The target here is the gliding motility protein GldC, from the Bacteroidota/Chlorobiota group. The binder is an antibody Fv, a heavy and a light variable domain. Everything below, structures and outcomes alike, reports how a structure prediction model sees the interface; none of it was measured in a lab.

Target sequence: MKKSEIKISVELDEQNIPEKITWDADEKQGEGPSETKSVSLSLWDDETKNTLRIDLWAKDMPVEDMKRFYIDCIGGMAQSILNSTGDEFMSSELNAVCDRFVTHLKNEMS

Starting design: VH: QVQLQQSRAELARPGASVKMSCKASGYSFIMFLIQWVKQRPGQALEWIGYIVPRVGKTKNNQKFKDKATLTADKSSSTAYMQLSSLTSDDSAVYYCARLNENYHYWGQGTTLTVSS VL: DIVLTQSPAILSVTPGDSVSLSCRASQSVVFKLHWYQQRSHESPRLLITYATNRASGIPSRFSGNGSGTDFTLNINSVETEDFGMYFCQQDFSASLTFGGGTKLEIK

Computed backbone of the complex, before any changes:
């Protein structure tokens, strides 16, 4: 049996707010842990047929970057759906949402 | 380490068919789709289509729908492309590639020469 | 299909020059625009993914910017190994497309 690990480490301040988030993985390119400011995990529970979500972000993650992060997450899911199922309709709809969200953000800057 | 190993160069006559292979290693073959790309000498890259190995679903560029047939064998972690009714316009280097958002891996290419 | 138009077609420079390569999409691809380098008789080499993210092992003289329809690849202080072809590619659509390429050649 082969084993591969993904590790996420969270440093908390005195109010238990994430201050620094690092990650490492056996399949990661580059040596040693990398820093990130936001994590979105979705975990399938096969017993309940439900998805557990774990979301973390560092306290200094700017709101504008959070919005961009979620747009990127949606765009990534569009590709993942295509990779795992070939469902072009679902993939296409998610990419269209990304386009609308980017347009929304540009209008806010006006 | 991720590797896409393509079959050796092919020489074919007009009207024939060829089937080339792309063997994947270093990752789980069924987790990612495989793209196929054509490049004639001195020209740009041209997308042929993809296959989703997990379910066998394919999509071809309309230009290649009657030209290229894409298949995959999960047990050997190998994708295949068959080109039919060959003409001199099919002479090119053909790449397979795994193009996901984080990392892009290309095979070394298979050269097809179609000559009378 | 989403058409990617690259300009200029040919860029002649002296090593040490800084250059910018353009890629324009016929419709928004948001950030799903990637840049490749291809030397003669080699497979494409990924330089930039998602418009701005330098791929692993790519020198810092390469950078990308843009979003939506207008994208730029910048090469600061061109080195002799940088001469060759540069392509953009989008995967906003499940039907991938590539730009026609920009040839970077020595002046």
């Amino acid at each position: 049996m082969k084993k591969s690990e993904i590790k996420i480490s969270v440093e908390l301040d005195e109010q238990n707010i994430p201050e620094k988030i690092t990650w490492d993985a056996d399949e990661k390119q580059g040596e040693g842990p990398s820093e990130t400011k936001s994590v979105s995990l979705s975990l399938w529970d096969d017993e309940t047929k439900n998805t557990l979500r774990i979301d973390l972000w560092a306290k200094d993650m700017p709101v504008e970057d959070m919005k961009r992060f979620y747009i990127d997450c949606i765009g990534g899911m569009a590709q993942s759906i295509l990779n795992s199922t070939g469902d072009e309709f679902m993939s296409s709809e998610l990419n269209a949402v990304c386009d609308r969200f980017v347009t929304h953000l540009k209008n806010e800057m006006s | 380490q991720v590797q896409l190993q393509q079959s050796r160069a092919e020489l074919a006559r007009p009207g024939a068919s060829v089937k080339m292979s792309c063997k994947a290693s270093g990752y789980s073959f069924i987790m990612f789709l495989i793209q196929w790309v054509k490049q004639r000498p001195g020209q740009a890259l041209e997308w042929i289509g993809y296959i989703v190995p997990r379910v066998g679903k394919t999509k071809n560029n309309q230009k290649f729908k009657d030209k290229a047939t894409l298949t995959a064998d999960k047990s050997s972690s190998t994708a295949y492309m068959q080109l039919s009714s060959l003409t001199s316009d099919d002479s090119a280097v053909y790449y397979c590639a795994r193009l996901n958002e984080n990392y892009h891996y290309w095979g070394q290419g298979t050269t097809l020469t179609v000559s009378s | 299909d989403i058409v990617l138009t690259q300009s200029p077609a040919i860029l002649s420079v002296t090593p040490g020059d800084s250059v910018s390569l353009s890629c324009r999409a016929s419709q928004s691809v948001v950030f799903k625009l990637h840049w490749y380098q291809q030397r003669s008789h080699e497979s494409p080499r990924l330089l930039i993914t998602y418009a701005t993210n330098r791929a692993s092992g790519i020198p810092s003289r390469f950078s990308g910017n843009g979003s939506g329809t207008d994208f730029t690849l910048n090469i600061n202080s061109v080195e002799t190994e940088d001469f060759g072809m540069y392509f953009c590619q989008q995967d906003f659509s499940a039907s991938l497309t590539f730009g026609g390429g920009t040839k970077l050649e020595i002046k």

Binder residues carry the prefix H: (heavy) or L: (light), and residues without a prefix belong to the target. Numbers simply count along each chain as shown.

How does the starting design sit? It lies mostly across helical surface, with Gln29 and Gly86 reached in loops. On the heavy side, H:Leu33 packs against Leu82 and Asn83, H:Tyr50 packs on Leu82 and hydrogen-bonds to Glu88, and H:Lys59 forms a salt bridge with Glu88. H:Lys57 reaches the backbone of Gly86, while H:Tyr103 and H:Tyr105 meet Gln29. On the light side, L:Val30 and L:Phe31 cover a patch around Arg68, Cys98 and Val102, L:Lys32 bonds to the Gly75 backbone and to Asn95, L:Phe92 sits on Asn95, and L:Ala94 touches Leu82 and Glu88.

Each design below alters the template, meaning the best design so far. Only a design that ranks better replaces it.

What do the swaps H:N100Y/L:A94V do, one in CDR-H3 and one in CDR-L3? The modelled interface improves, and this design becomes the template. H:Asn100 makes only marginal contact with Asn83, whereas H:Tyr100 packs on Gln79 and Asn83 and hydrogen-bonds to Ser80. L:Val94 keeps the contacts of L:Ala94 with Leu82 and Glu88. The larger aromatic side chain at H:100 probably helps, but the two swaps arrive together, so the gain can't be assigned to either.

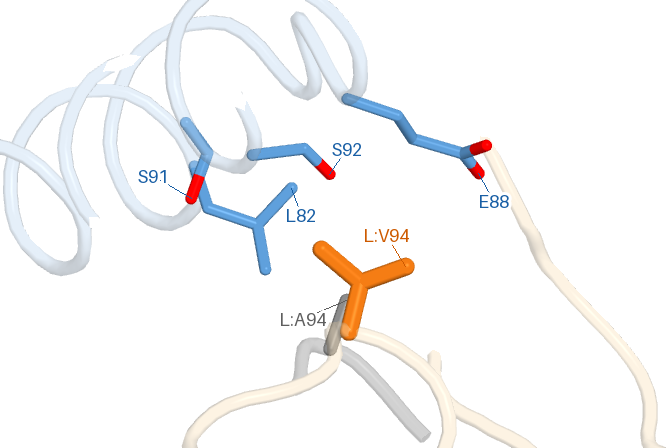
Close-up of L:A94V, with the old side chain in gray, the new one in orange and target residues Leu82, Glu88, Ser91 and Ser92 in blue. Throughout, dashed lines are the polar contacts of just the one model drawn; only those that persist from model to model count as bonds in the text.

Suppose H:Tyr100 becomes acidic and L:Lys32, in CDR-L1, becomes aromatic: H:Y100D/L:K32Y. Better or worse? This design ranks worse, and the template stays. H:Asp100 holds no steady contact with the target, so the links to Gln79, Ser80 and Asn83 disappear. L:Tyr32 still packs on Gly75 but gives up the hydrogen bonds to the Gly75 backbone and to Asn95. Either loss could matter, and the pair doesn't separate them.

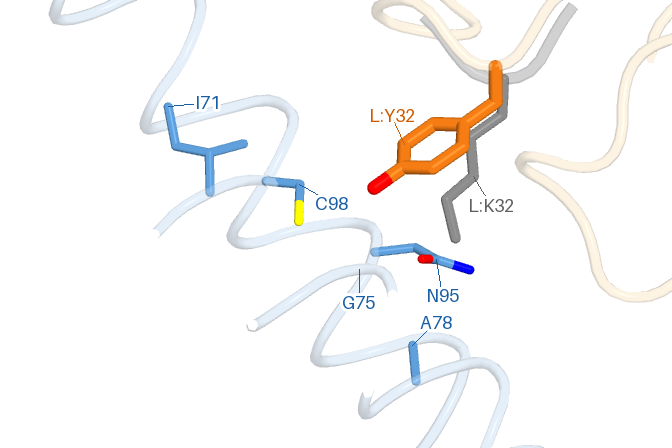
Close-up of L:K32Y, with target residues Ile71, Gly75, Ala78, Asn95 and Cys98.

How does the template respond to H:F32V/L:F31H, a smaller side chain in CDR-H1 and a more polar ring in CDR-L1? The interface deteriorates, so the template is unchanged. Position H:32 only grazes Asn83 before and after. L:Phe31 packs on Ile71, while L:His31 turns to Arg68 and Asp72 and hydrogen-bonds to Asp72. Elsewhere, H:Leu33 loses its backbone hydrogen bond to Asn83. Swapping a greasy contact for a polar one may cost more than it returns, though the contacts don't settle it.

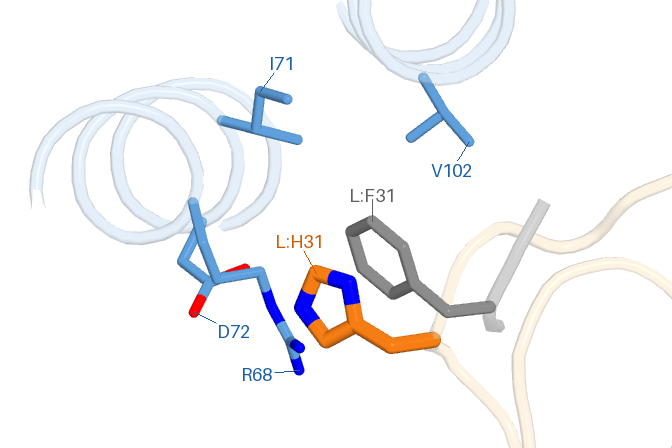
Close-up of L:F31H, with target residues Arg68, Ile71, Asp72 and Val102.

Would a different positive charge and a polar side chain suit the light chain, as in L:K32R/L:F92Q? This design ranks worse and is not carried forward. L:Arg32 leaves Gly75 and Asn95 and packs on Gln79 instead. L:Gln92 keeps its backbone bond to Asn95 and adds a side-chain bond to the Asn95 backbone, but no longer packs on Asp99. Equal charge evidently doesn't guarantee equal contacts: arginine is the bulkier side chain, which may be why it settles elsewhere. The share owed to each swap remains open.

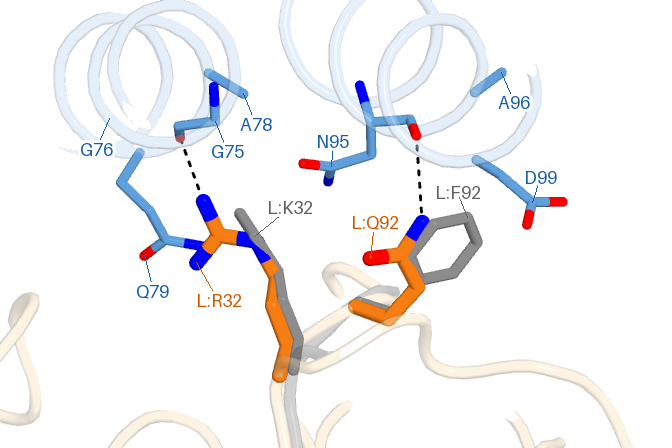
Close-up of L:K32R and L:F92Q, with target residues Gly75, Gly76, Ala78, Gln79, Asn95, Ala96 and Asp99.

Next, a single swap in CDR-H3: what does H:E101Y do, trading a charge for an aromatic ring? Almost nothing to the ranking, which is about level, and the template stays. H:Glu101 has only slight contact with Gly76 and Gln79. H:Tyr101 packs on Gly76 and makes a backbone hydrogen bond to Gln79, while L:Val30 loses its packing on Val102. That loss may offset the gain.

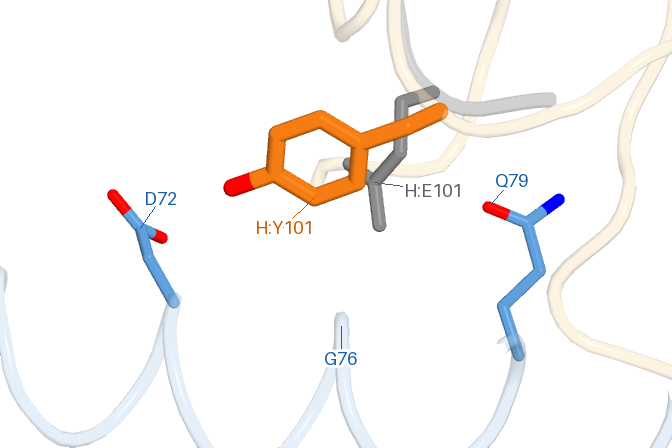
Close-up of H:E101Y, with target residues Asp72, Gly76 and Gln79.

What if CDR-H1 gains a negative charge and CDR-L1 a large ring, H:L33E/L:S28F? The design ranks far worse, and the template holds. H:Leu33 normally packs on Leu82 and Asn83, and L:Ser28 hydrogen-bonds to Asp99; the model can't place either replacement with confidence. A charge where leucine packed against Leu82 is a plausible cause, but L:S28F may be equally to blame.

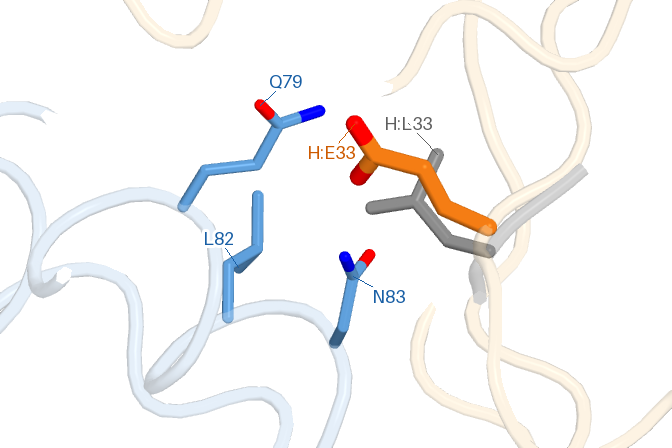
Close-up of H:L33E, with target residues Gln79, Leu82 and Asn83.

How much does the ring at H:50, in CDR-H2, matter? H:Y50S puts a small polar side chain there. The modelled interface deteriorates, and the template remains as it was. H:Tyr50 packs on Leu82 and hydrogen-bonds to Glu88; H:Ser50 keeps no steady contact with either. Serine is probably too small to replace the ring, and since this swap is alone, the drop belongs to it.

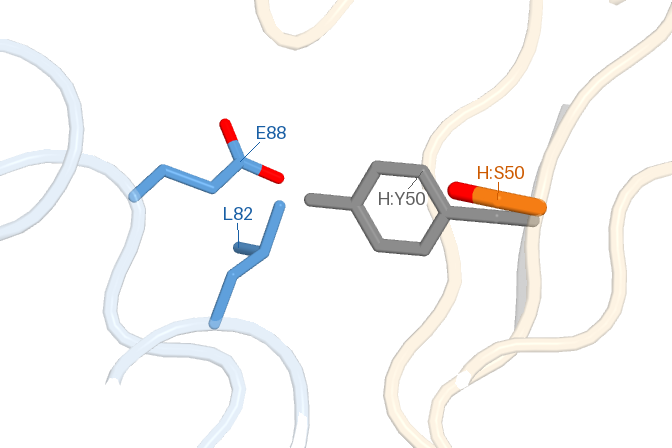
Close-up of H:Y50S, with target residues Leu82 and Glu88.

Does H:Lys59, also in CDR-H2, need to be lysine? Consider H:K59H. The ranking barely moves, and the template is kept. The salt bridge to Glu88 gives way to a hydrogen bond, with packing on Glu88 retained. Histidine can still offer Glu88 a polar partner, which likely explains the near tie.

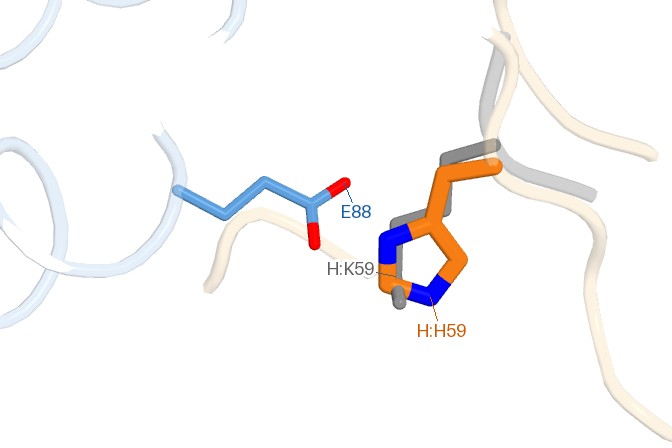
Close-up of H:K59H, with target residue Glu88.

Now two loops change together, H:Y50H/L:F92R, with histidine in CDR-H2 and arginine in CDR-L3. Where does that leave the interface? It ranks far worse, so nothing is carried forward. H:His50 loses both Leu82 and Glu88, much as serine does there. L:Arg92 keeps Asn95 and even gains a salt bridge with Asp99, yet that new bond doesn't rescue the design. The contacts lost at H:50 are a likely part of the cause; the role of L:F92R is not isolated.

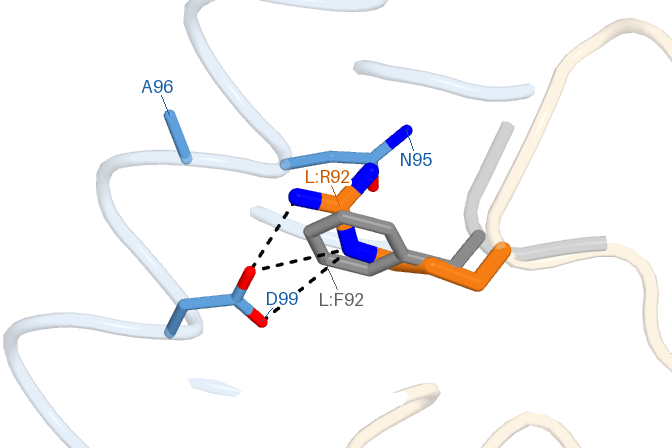
Close-up of L:F92R, with target residues Asn95, Ala96 and Asp99.

What follows from H:Y100N/H:N102F, which returns asparagine to H:100 and places a ring two positions along CDR-H3? The design ranks worse, and the template stands. H:Asn100 loses Gln79, Asn83 and the bond to Ser80, while position 102 has no steady target contact either way. The lost tyrosine contacts are the likelier reason, though the swaps are tested together.

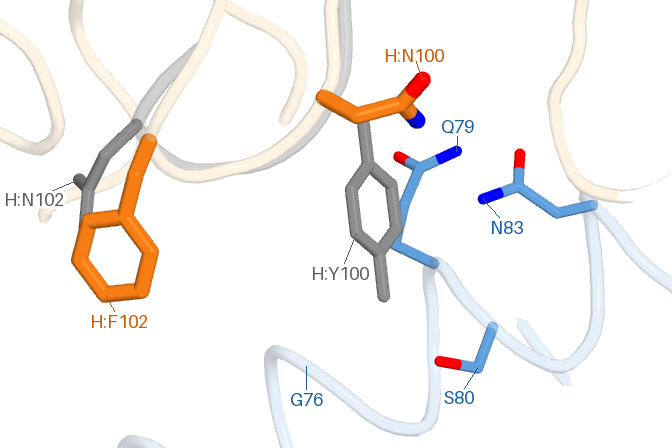
Close-up of H:Y100N and H:N102F, with target residues Gly76, Gln79, Ser80 and Asn83.

Can methionine stand in for leucine at H:33? H:L33M ranks about the same, so the template doesn't change. H:Met33 keeps the packing on Leu82 and Asn83 and the backbone hydrogen bond to Asn83. Around it, H:Tyr105 gains a bond to Gln29, while H:Tyr50 loses its packing on Leu82. Both side chains at H:33 are hydrophobic, which fits the small effect.

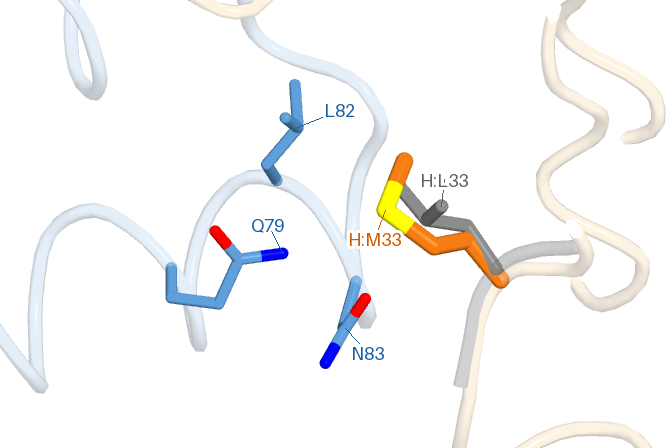
Close-up of H:L33M, with target residues Gln79, Leu82 and Asn83.

Back to H:101: what does H:E101Q do, removing the charge but little of the size? The interface ranks better, and this design is the new template. H:Gln101 hydrogen-bonds through its side chain to the Gly76 backbone and to Ser80, makes a backbone bond to Gln79, and packs on Gly76 and Gln79. Tyrosine there gains no side-chain hydrogen bonds, so glutamine's neutral polar group is a reasonable explanation.

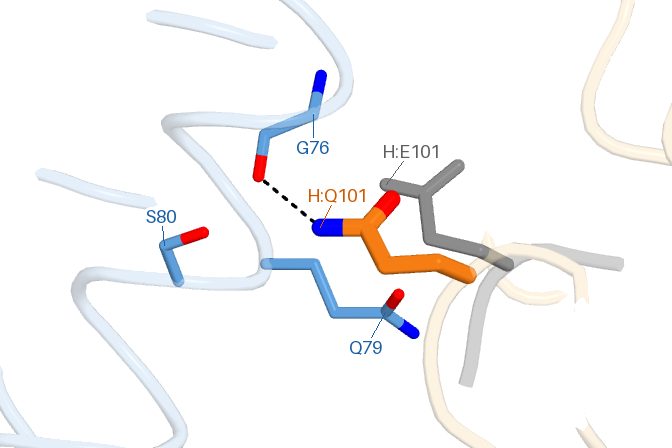
Close-up of H:E101Q, with target residues Gly76, Gln79 and Ser80.

With that template, how do H:L33M/H:Y100D fare together? Worse, and the template is retained. H:Met33 still packs on Leu82 and keeps its backbone bond to Asn83, but H:Asp100 again has no steady contact, giving up Gln79, Ser80 and Asn83. Because H:L33M alone is nearly neutral on the earlier template, suspicion falls on the short, charged aspartate.

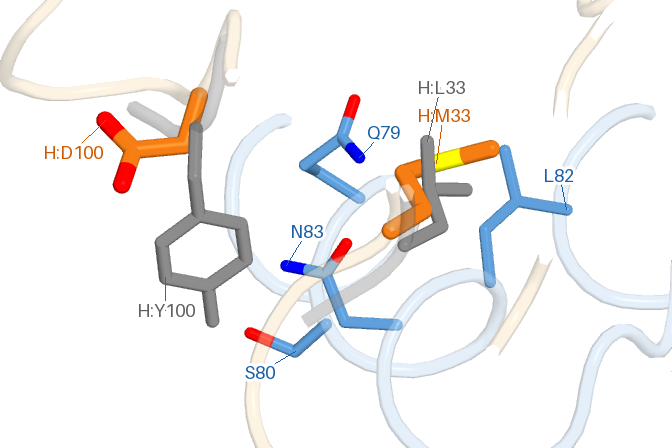
Close-up of H:L33M and H:Y100D, with target residues Gln79, Ser80, Leu82 and Asn83.

And H:L33M/H:Y50F, which keeps a ring at H:50 but drops its hydroxyl? The modelled interface improves, and this design takes over as the template. H:Phe50 still packs on Leu82 but loses the bond to Glu88; H:Lys57 now forms a salt bridge with Glu88. H:Met31 gains a backbone bond to Asn83, and H:Arg54 bonds to the Ser84 backbone. Keeping the ring against Leu82 probably helps H:50 tolerate the change, but the gain belongs to the pair.

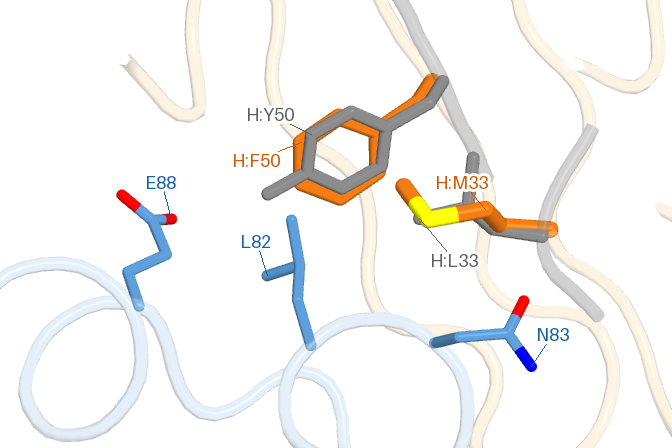
Close-up of H:L33M and H:Y50F, with target residues Leu82, Asn83 and Glu88.

What becomes of the heavy chain with H:F32L/H:K59L? It ranks worse, leaving the template in place. H:Leu32 touches Asn83 as slightly as phenylalanine does. H:Leu59 still packs on Glu88 but can't form the salt bridge, so the lost charge is the likelier problem, without being proven.

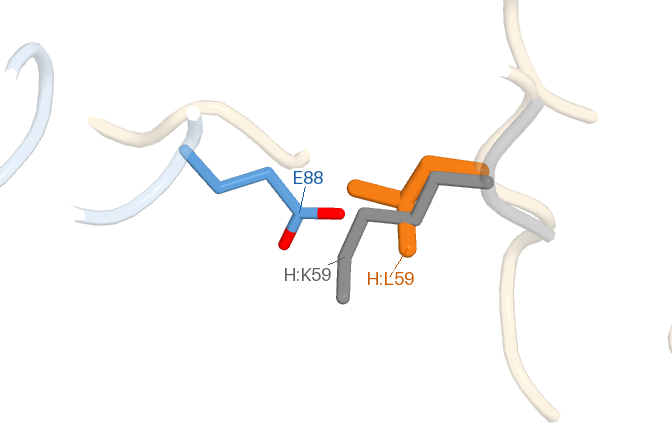
Close-up of H:K59L, with target residue Glu88.

Could a long, positively charged side chain replace the ring at H:100? H:Y100R gives a worse ranking, and the template stays. The new arginine is far from idle: it hydrogen-bonds to Gln79, packs on Gln79 and Leu82, and makes a backbone bond to Asn83. But the bond to Ser80 goes, H:Phe50 loses its packing on Leu82, and the backbone bonds of H:Met31 and H:Leu99 vanish. Arginine's contacts may come at its neighbors' expense.

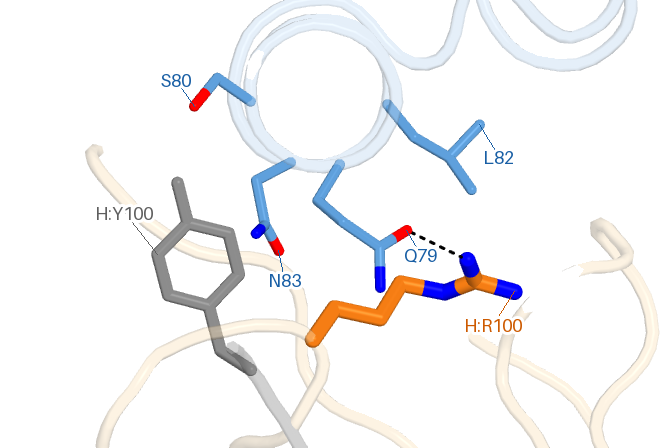
Close-up of H:Y100R, with target residues Gln79, Ser80, Leu82 and Asn83.

Finally, does H:K59R, one basic side chain for another, shift anything? Hardly: the two rank about level, and the template is kept. H:Arg59 packs on Glu88 and forms the same salt bridge, as its matching charge would suggest.

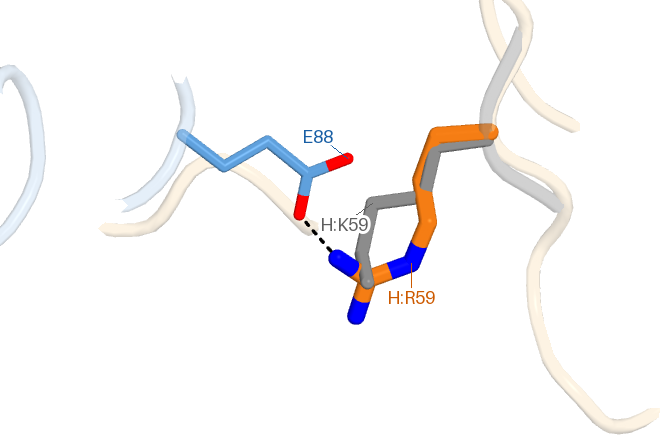
Close-up of H:K59R, with target residue Glu88.

The overall best is therefore the design that introduced H:L33M/H:Y50F, which also carries H:N100Y, H:E101Q and L:A94V. It ranks far better than the starting design, and its interface is predicted with confidence.

Final design: VH: QVQLQQSRAELARPGASVKMSCKASGYSFIMFMIQWVKQRPGQALEWIGFIVPRVGKTKNNQKFKDKATLTADKSSSTAYMQLSSLTSDDSAVYYCARLYQNYHYWGQGTTLTVSS VL: DIVLTQSPAILSVTPGDSVSLSCRASQSVVFKLHWYQQRSHESPRLLITYATNRASGIPSRFSGNGSGTDFTLNINSVETEDFGMYFCQQDFSVSLTFGGGTKLEIK

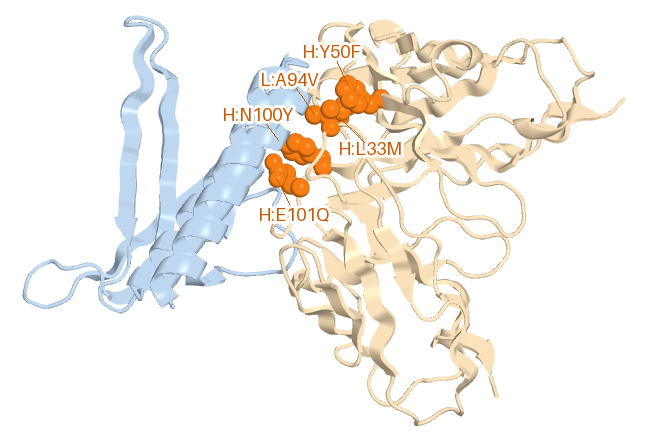
The whole final complex, with the target in pale blue, the binder in pale orange and the side chains that differ from the start as orange spheres.

So what does this target want from a binder, as far as the predictions go? They favor a hydrophobic side chain at H:33, leucine or methionine, near Leu82 and Asn83, and an aromatic one at H:50, tyrosine or phenylalanine, against Leu82. Serine and histidine lose that contact, though histidine was seen only alongside another swap. At H:100 they favor tyrosine, which meets Gln79, Ser80 and Asn83; arginine alone ranks worse, as do the designs containing aspartate or asparagine. At H:101, neutral, polar glutamine suits Gly76, Gln79 and Ser80 better than glutamate does.

Opposite Glu88, H:59 wants a side chain that can pair with the acid: lysine, arginine and histidine rank alike, while leucine appears in a design that ranks worse. On the light chain, the safer choices are to keep L:Lys32 for Gly75 and Asn95, L:Phe92 for Asn95 and Asp99, and L:Phe31 near Arg68, although their replacements were only tested in pairs. L:Val94 belongs to a design that improved, but its own share is unknown.

What to avoid? Chiefly, a negative charge at H:33 or H:100, a small side chain at H:50, and the assumption that any new bond is a gain: L:Arg92 and H:Arg100 both form new ones in designs that rank worse.